# Fitting a minibinder to the strands of a zonadhesin-like protein

An exposed set of β-strands poses a mixed chemical problem: greasy side chains lie beside charged ones, and backbone groups offer hydrogen bonds only to a partner that arrives at a suitable angle. Here that surface belongs to a zonadhesin-like protein from the sea lamprey, Petromyzon marinus.

The target sequence, possibly a single domain: MGWEQWNGPTNTENTGPDDDFSRPGFGNYLLLDSEYNNPGTALLLESPALRSSGCLVLSFHYFLYGSAETMAINVYINKAVNGQPVWTVQGNQGEQWILARVMFPESGNVQFAIEGVRGETPESDIAVDSVCISVCEPSGKYEVVVVAVFI

The starting 79-residue minibinder: MEEYIKKLIESIEKYLESDDPKELKAVPSLPHPSDDPKIREIDEIAADINGLGRKNIYSDEQKKEFLRALKKRLEKLLQ

Predicted starting complex, target first:
């Protein structure tokens, strides 16, 4: 029930990673385990409330591998006032960790949220790792990394 | 690595010509973390390109401005 800190292979065949992205063999990742969550269950992972001075970027690696077509990851910015995701991926993305980056290229208060949606079949484990929030440049020229602890 | 950068540039160029968001998702991210800052920058650019091909908050013109800037960064990295 909820995101679990996990290491190594997941319990369900043909879905989920065999190890974490950041430190294979040593590290942990967060898992939405299809075995412990009902189809259509959505689990939210929220950042602290942050202030942007002009650009913040949420970065994370995700593993979305399995036969379930409705398994998904959604990212929200200020979900309490905006009900629409600003970034989404759905269905099988291959047996690989993939880097995601979601920018908030404005100043102001921001809270990021990563939502995992359990798909219609057990082959819908969802994993995230290396979740980080950093300062960015809206023009894409240079970045200054500010690590906010999110997991 | 040179060929990967060229594929990313090609992905941007094809999007700018066709307006087809599938072009921005054609090149996958690198499979392993790297301590090399140049490789990390390339991977971040690849993720930015892919994200602009997915649902996002940008207008089409904002996407194109950003993608042109990313293309310039990629071209410098080929040096």
């Amino acid at each position: 029930m909820g995101w679990e800190q996990w290491n190594g292979p997941t319990n369900t065949e043909n879905t989920g990673p065999d190890d974490d992205f950041s430190r294979p063999g040593f590290g942990n990742y967060l898992l939405l385990d299809s075995e412990y969550n009902n189809p259509g269950t959505a689990l939210l992972l929220e950042s602290p409330a942050l202030r942007s001075s002009g650009c913040l970027v949420l970065s994370f690696h995700y593993f979305l591998y399995g036969s379930a077509e409705t398994m998904a990851i959604n990212v929200y910015i200020n979900k309490a006032v905006n009900g629409q995701p600003v970034w989404t991926v759905q269905g099988n993305q291959g047996e690989q960790w993939i880097l995601a980056r979601v920018m908030f290229p404005e100043s102001g208060n921001v809270q990021f949220a990563i939502e995992g949606v359990r798909g219609e079949t057990p082959e819908s484990d969802i994993a995230v790792d290396s979740v980080c929030i950093s300062v960015c440049e809206p023009s894409g020229k240079y970045e200054v990394v500010v690590v906010a602890v999110f997991i | 690595m040179e060929e990967y950068i060229k594929k990313l540039i090609e992905s941007i160029e094809k999007y700018l010509e066709s307006d087809d968001p599938k072009e921005l998702k054609a090149v996958p991210s690198l499979p392993h973390p790297s301590d090399d800052p140049k490789i990390r920058e390339i991977d971040e650019i690849a993720a930015d390109i892919n994200g602009l091909g997915r649902k996002n908050i940008y207008s089409d013109e904002q996407k194109k401005e950003f993608l042109r800037a990313l293309k310039k960064r990629l071209e410098k990295l080929l040096q």

Every structure here is modelled, so each effect on binding is a prediction rather than a measurement.

At the start, the binder's third helix sets Ala47 against target Leu99 and Arg101, pairs Asp48 with that arginine, and lays Arg54 over target Trp87 and Val89. The following loop meets target Val86 and Pro105, and the fourth helix reaches target Ser139 and Gly140. Each variant mutates the incumbent, meaning the best binder design so far.

## Asp43→Val + Asp48→Lys

What happens when the third helix gives up two acids? Predicted binding is far weaker. Binder Asp43 only grazes target Leu99, but Asp48 forms a salt bridge with target Arg101. The variant has no reliable pose, plausibly because lysine puts like charges together.

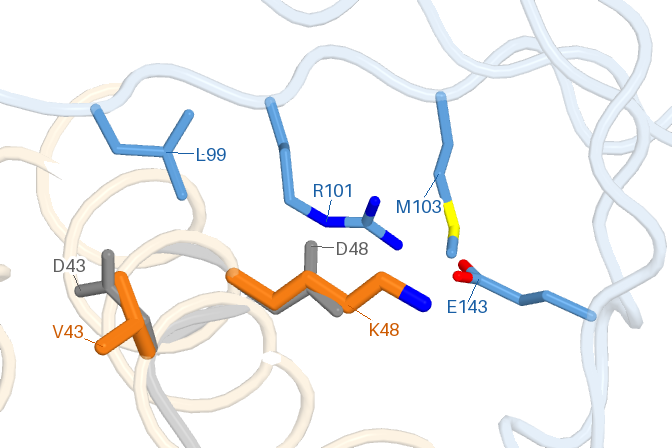
Asp48→Lys and Asp43→Val overlaid on the incumbent's pose, with old side chains gray, new ones orange, and target residues including Leu99 and Arg101 blue. These views use one predicted model apiece and draw its polar contacts as dashes; some don't hold up in repeat predictions, and the text doesn't count them.

## Pro31→Asn + Ala69→His

Do two new polar side chains make a difference? Predicted affinity is essentially unchanged, and the incumbent stays. Loop residue 31 exchanges a glancing contact with target Phe21 for a hydrogen bond to target Gln96, while His69 rests on target Ser139 as alanine does. The new bond may only repay the cost of displacing water.

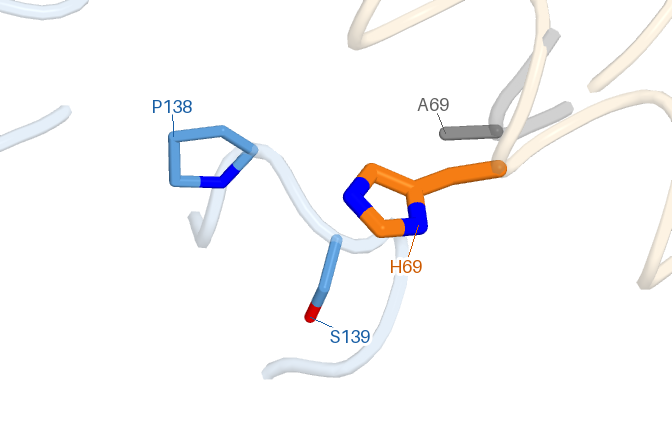
Ala69→His beside target Pro138 and Ser139.

## Pro31→Arg + Lys55→Arg + Asn56→Lys

How does extra positive charge in the loops fare? The predicted effect is neutral, so nothing is kept. Binder Arg55 hydrogen-bonds to the target's Val86 backbone instead of Gln84, but position 56 loses its backbone bond to Val86, and Arg31 merely skims the surface. Gain and loss may cancel.

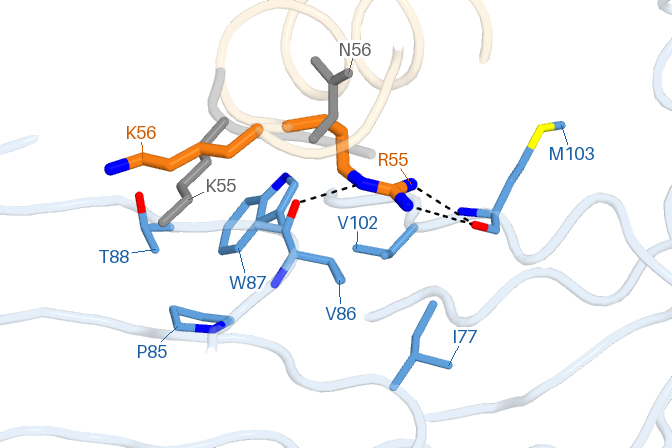
Lys55→Arg and Asn56→Lys near target Val86, Trp87 and Thr88.

## Ala47→Ser + Phe66→Ile

What comes of adding a hydroxyl and removing a ring? Predicted affinity falls, and the variant cannot be placed with confidence. Binder Ala47 nestles against target Leu99 and Arg101, where a hydroxyl might lose water without finding a partner. The mutation of Phe66, which brushes target Pro138, could also contribute.

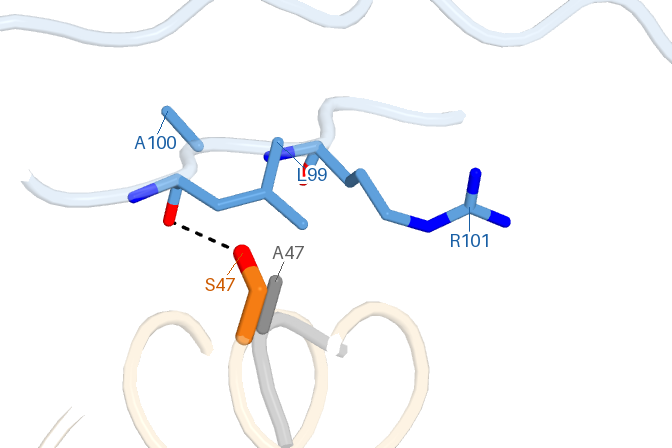
Ala47→Ser beside target Leu99, Ala100 and Arg101.

## Ala47→Phe + Arg54→Phe

How do two aromatic rings suit the third helix? The variant is far inferior by the score, with no dependable pose. A ring at binder position 47 probably crowds target Leu99 and Arg101, while the other displaces the arginine that lies across target Trp87 and Val89.

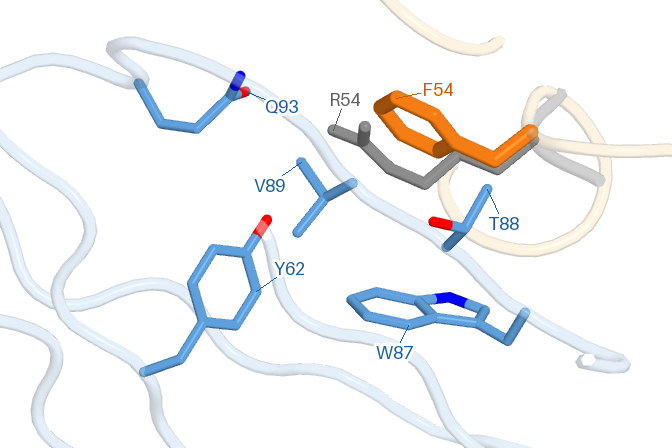
Arg54→Phe superimposed on the incumbent's pose, near target Trp87 and Val89.

## Ala47→Met + Tyr58→Arg + Phe66→Val

What about flexible methionine, with two rings replaced elsewhere? Predicted affinity is much lower, and no convincing complex emerges. Methionine may overfill the space beside target Leu99. However, the binder also loses Tyr58 from target Pro105 and Phe66 from near target Pro138, so the cause remains open.

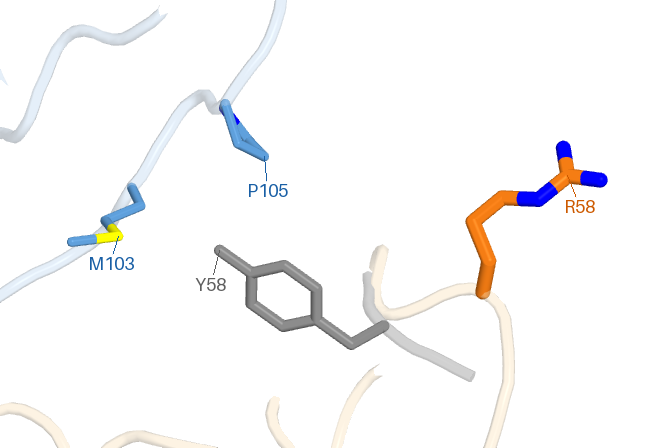
Tyr58→Arg laid onto the incumbent's pose, beside target Met103 and Pro105.

## Tyr58→Gly + Arg73→Leu

Does removing a ring and a charge shift the balance? Predicted binding holds about level, and the incumbent remains. The binder gives up packing against target Pro105 and a hydrogen bond to the target's Gly140 backbone, while Lys55 gains one to the target's Met103 backbone. The lost contacts seem dispensable or compensated.

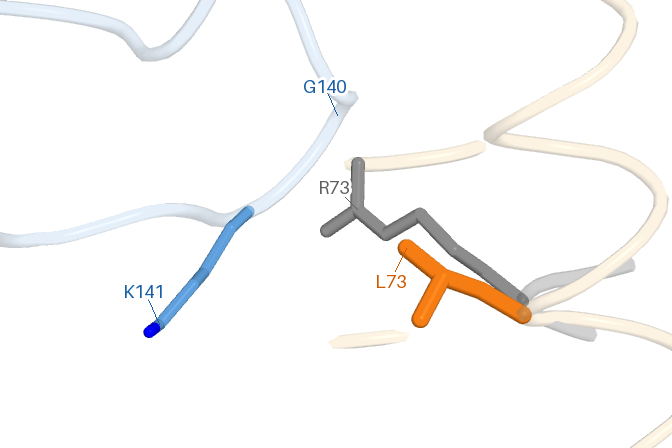
Arg73→Leu near target Gly140 and Lys141.

## Asp43→Ser + Glu44→Asp

What does shortening two neighbors do? By the score, the variant roughly ties and is not adopted. Binder Asp44 keeps glutamate's contact with target Arg101 and adds a salt bridge, while position 43 still hardly reaches target Leu99. With binder Asp48 already serving that arginine, a second bridge may add little.

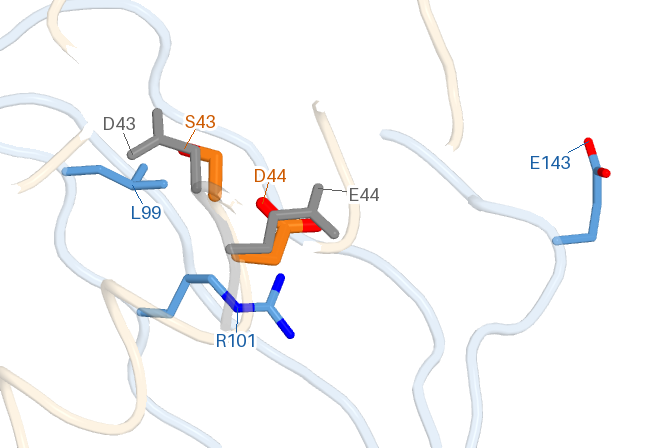
Glu44→Asp and Asp43→Ser with target Leu99, Arg101 and Glu143.

## Ala47→Val + Lys55→Ile + Phe66→Tyr

How do two branched side chains and a phenol perform? The predicted effect is negative, and the pose is uncertain. Even valine may be too bulky against target Leu99 and Arg101. Isoleucine also cannot reproduce lysine's hydrogen bond to target Gln84, and tyrosine's effect near target Pro138 is unknown.

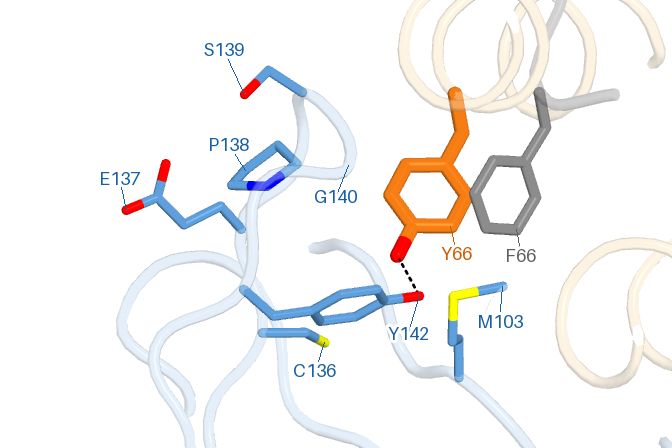
Phe66→Tyr near target Met103, Pro138 and Ser139.

## Asp43→Arg + Phe66→Leu

What follows a charge reversal paired with a smaller hydrophobe? Predicted affinity rises, and this variant becomes the incumbent. Binder Arg43 hydrogen-bonds to target His61, whereas aspartate only grazes target Leu99. Leu66 settles against target Pro138, which phenylalanine scarcely meets, and binder Asp48 gains contact with target Met103. Longer reach and closer fit may both help, but neither is tested alone.

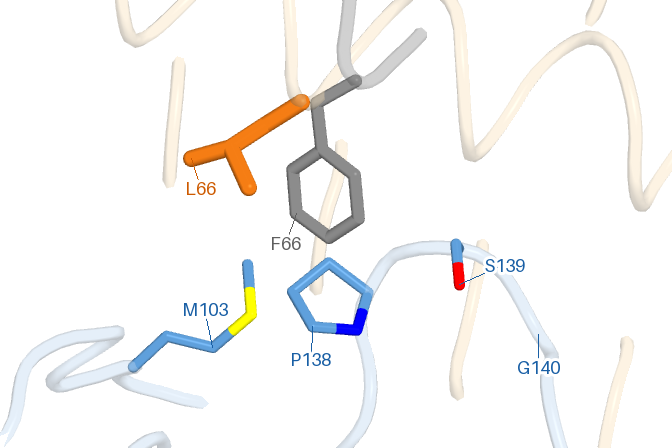
Phe66→Leu beside target Met103 and Pro138.

## Arg43→Ala + Ile57→Val + Arg73→Phe

What if two arginines turn nonpolar and an isoleucine shrinks? Predicted binding is weaker. Binder Val57 keeps its hold on target Val86, but Ala43 loses the bond to target His61 and Phe73 loosens contact with target Gly140. These losses apparently outweigh new contacts from binder Asp48 to target Tyr142 and binder Tyr58 to target Met103.

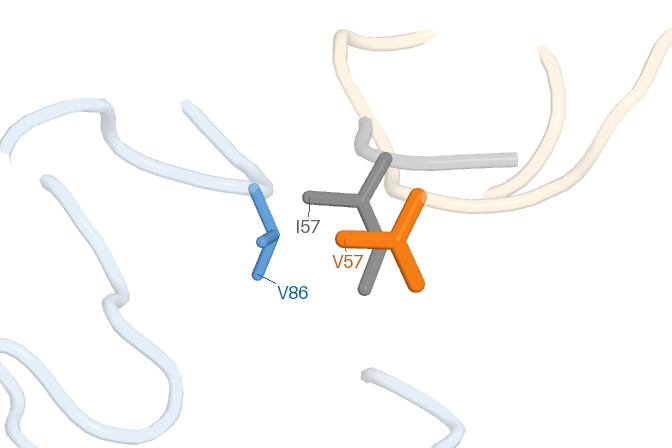
Ile57→Val beside target Val86.

## Asp48→Tyr + Asn56→Leu + Arg73→Thr

How does a less charged face do? Predicted affinity falls sharply, leaving no trustworthy pose. Binder Asn56 only brushes target Val86 in this incumbent, and Arg73 leans on target Gly140. The likeliest cause is Tyr48, which adds bulk beside target Met103 and cannot form the salt bridge to target Arg101.

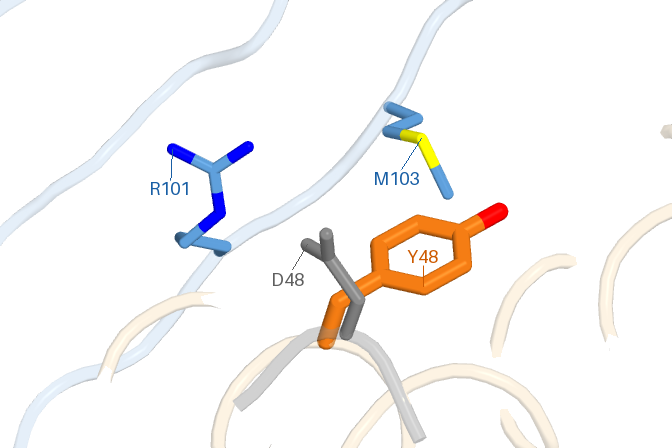
Asp48→Tyr overlaid on the incumbent's pose, with target Arg101 and Met103.

## Ala47→Val + Arg54→Ile + Asn56→Asp

Where do two branched hydrophobes and a loop acid lead? The predicted effect is strongly negative, with the complex unresolved. Valine may again crowd target Leu99, and the binder loses the arginine that covers target Trp87 and Val89 and bonds to the target's Thr88 backbone. The role of aspartate near target Val86 is unclear.

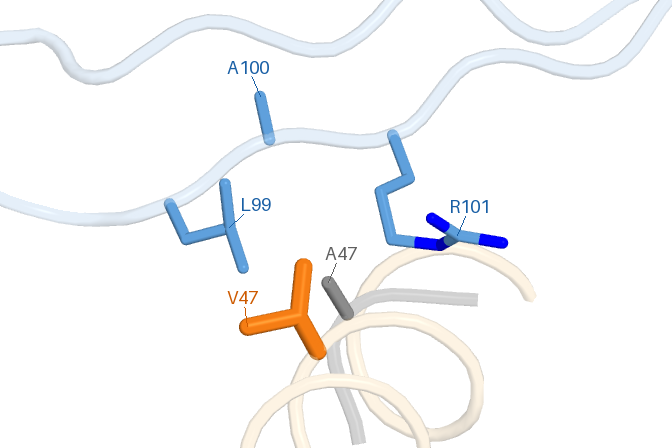
Ala47→Val near target Leu99, Ala100 and Arg101.

## Ile57→Val + Tyr58→Met + Arg73→Trp

What results from trimming the loop and enlarging a fourth-helix residue? Predicted binding is much weaker, without a credible pose. The original residues touch target Val86, Met103, Pro105 and Gly140, yet these contacts hardly explain the result, since binder positions 58 and 73 tolerate glycine and leucine in the starting design. Tryptophan's bulk is one possibility.

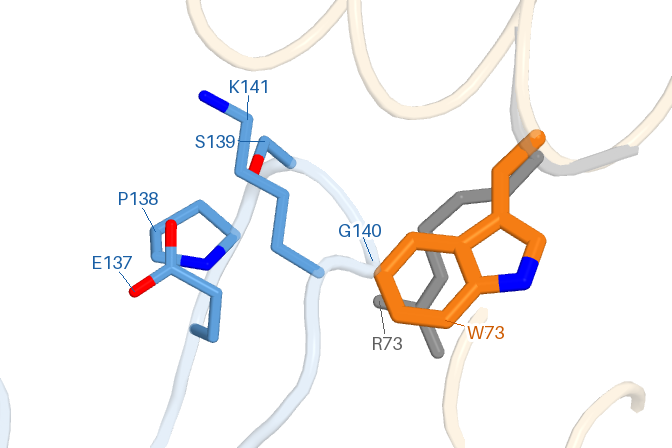
Arg73→Trp placed on the incumbent's pose, near target Glu137, Ser139 and Gly140.

## Lys55→Met + Ala69→Lys + Leu70→Phe

How does a loop methionine combine with two larger fourth-helix residues? Predicted affinity is far higher, making this the incumbent. Binder Met55 lies against target Trp87 and Val102, where lysine offers a backbone bond to Trp87. Phe70 reaches target Met103, whereas leucine has no steady contact, and Lys69 firms up a faint contact with target Ser139. Binder Asn56 also gains a bond to the target's Pro85 backbone. Burying more nonpolar surface probably helps, though the mutations' shares cannot be separated.

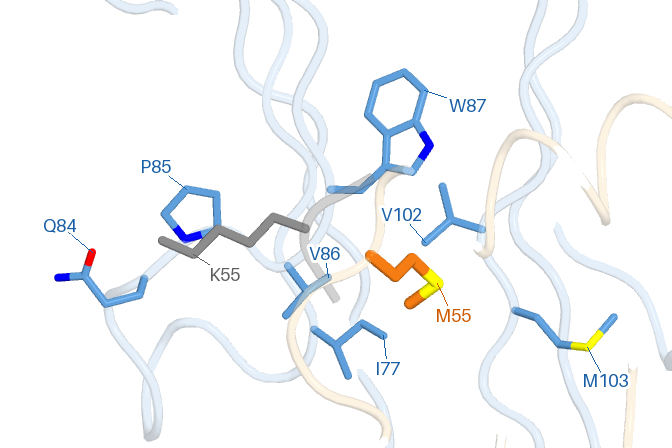
Lys55→Met among target Ile77, Trp87 and Val102.

## Ala47→Met + Arg73→Asn

In this setting, what do another methionine and a short amide bring? The variant is greatly inferior by the score and finds no clear pose. Binder Arg73 by now only skims target Glu137, so suspicion falls on Met47 crowding target Leu99 and Arg101.

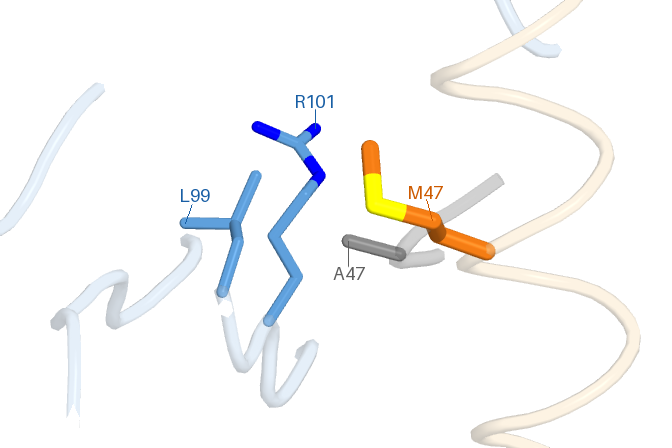
Ala47→Met beside target Leu99 and Arg101.

## What the target wants from a binder

The best design carries Asp43→Arg + Lys55→Met + Phe66→Leu + Ala69→Lys + Leu70→Phe. Its predicted binding is far stronger than the starting design's, and its interface is modelled confidently.

Its sequence: MEEYIKKLIESIEKYLESDDPKELKAVPSLPHPSDDPKIREIREIAADINGLGRMNIYSDEQKKELLRKFKKRLEKLLQ

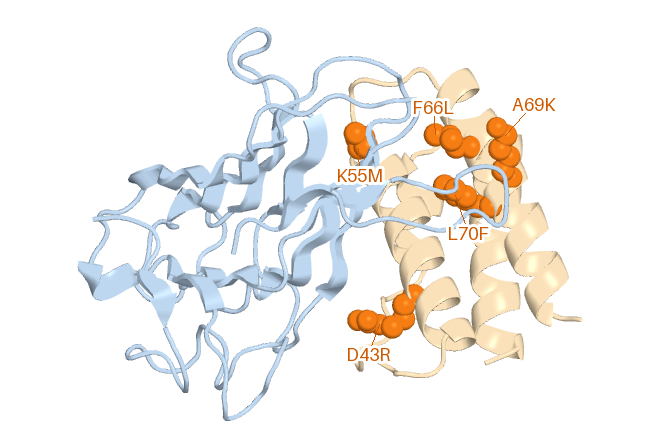
The final complex, with the target pale blue, the binder pale orange, and side chains that differ from the start as orange spheres.

The predictions favor a third helix with tiny Ala47 against target Leu99 and Arg101, acidic Asp48 paired with Arg101, and long Arg54 over target Trp87 and Val89. Every variant altering these positions does worse, although always alongside other mutations, and Arg54 never changes without Ala47.

Around that core, they favor hydrophobic side chains that fit: binder Met55 on target Trp87 and Val102, Leu66 on target Pro105 and Pro138, and Phe70 on target Met103. Binder Asn56 adds hydrogen bonds to the target backbone. Binder Arg43 and Lys69 accompany the gains, though the bond from Arg43 to target His61 is not among the final contacts.

The models argue against enlarging binder position 47, removing the acid at 48 and, more tentatively, placing an aromatic ring at 73. They also suggest that an extra hydrogen bond or salt bridge is no guarantee of higher predicted affinity.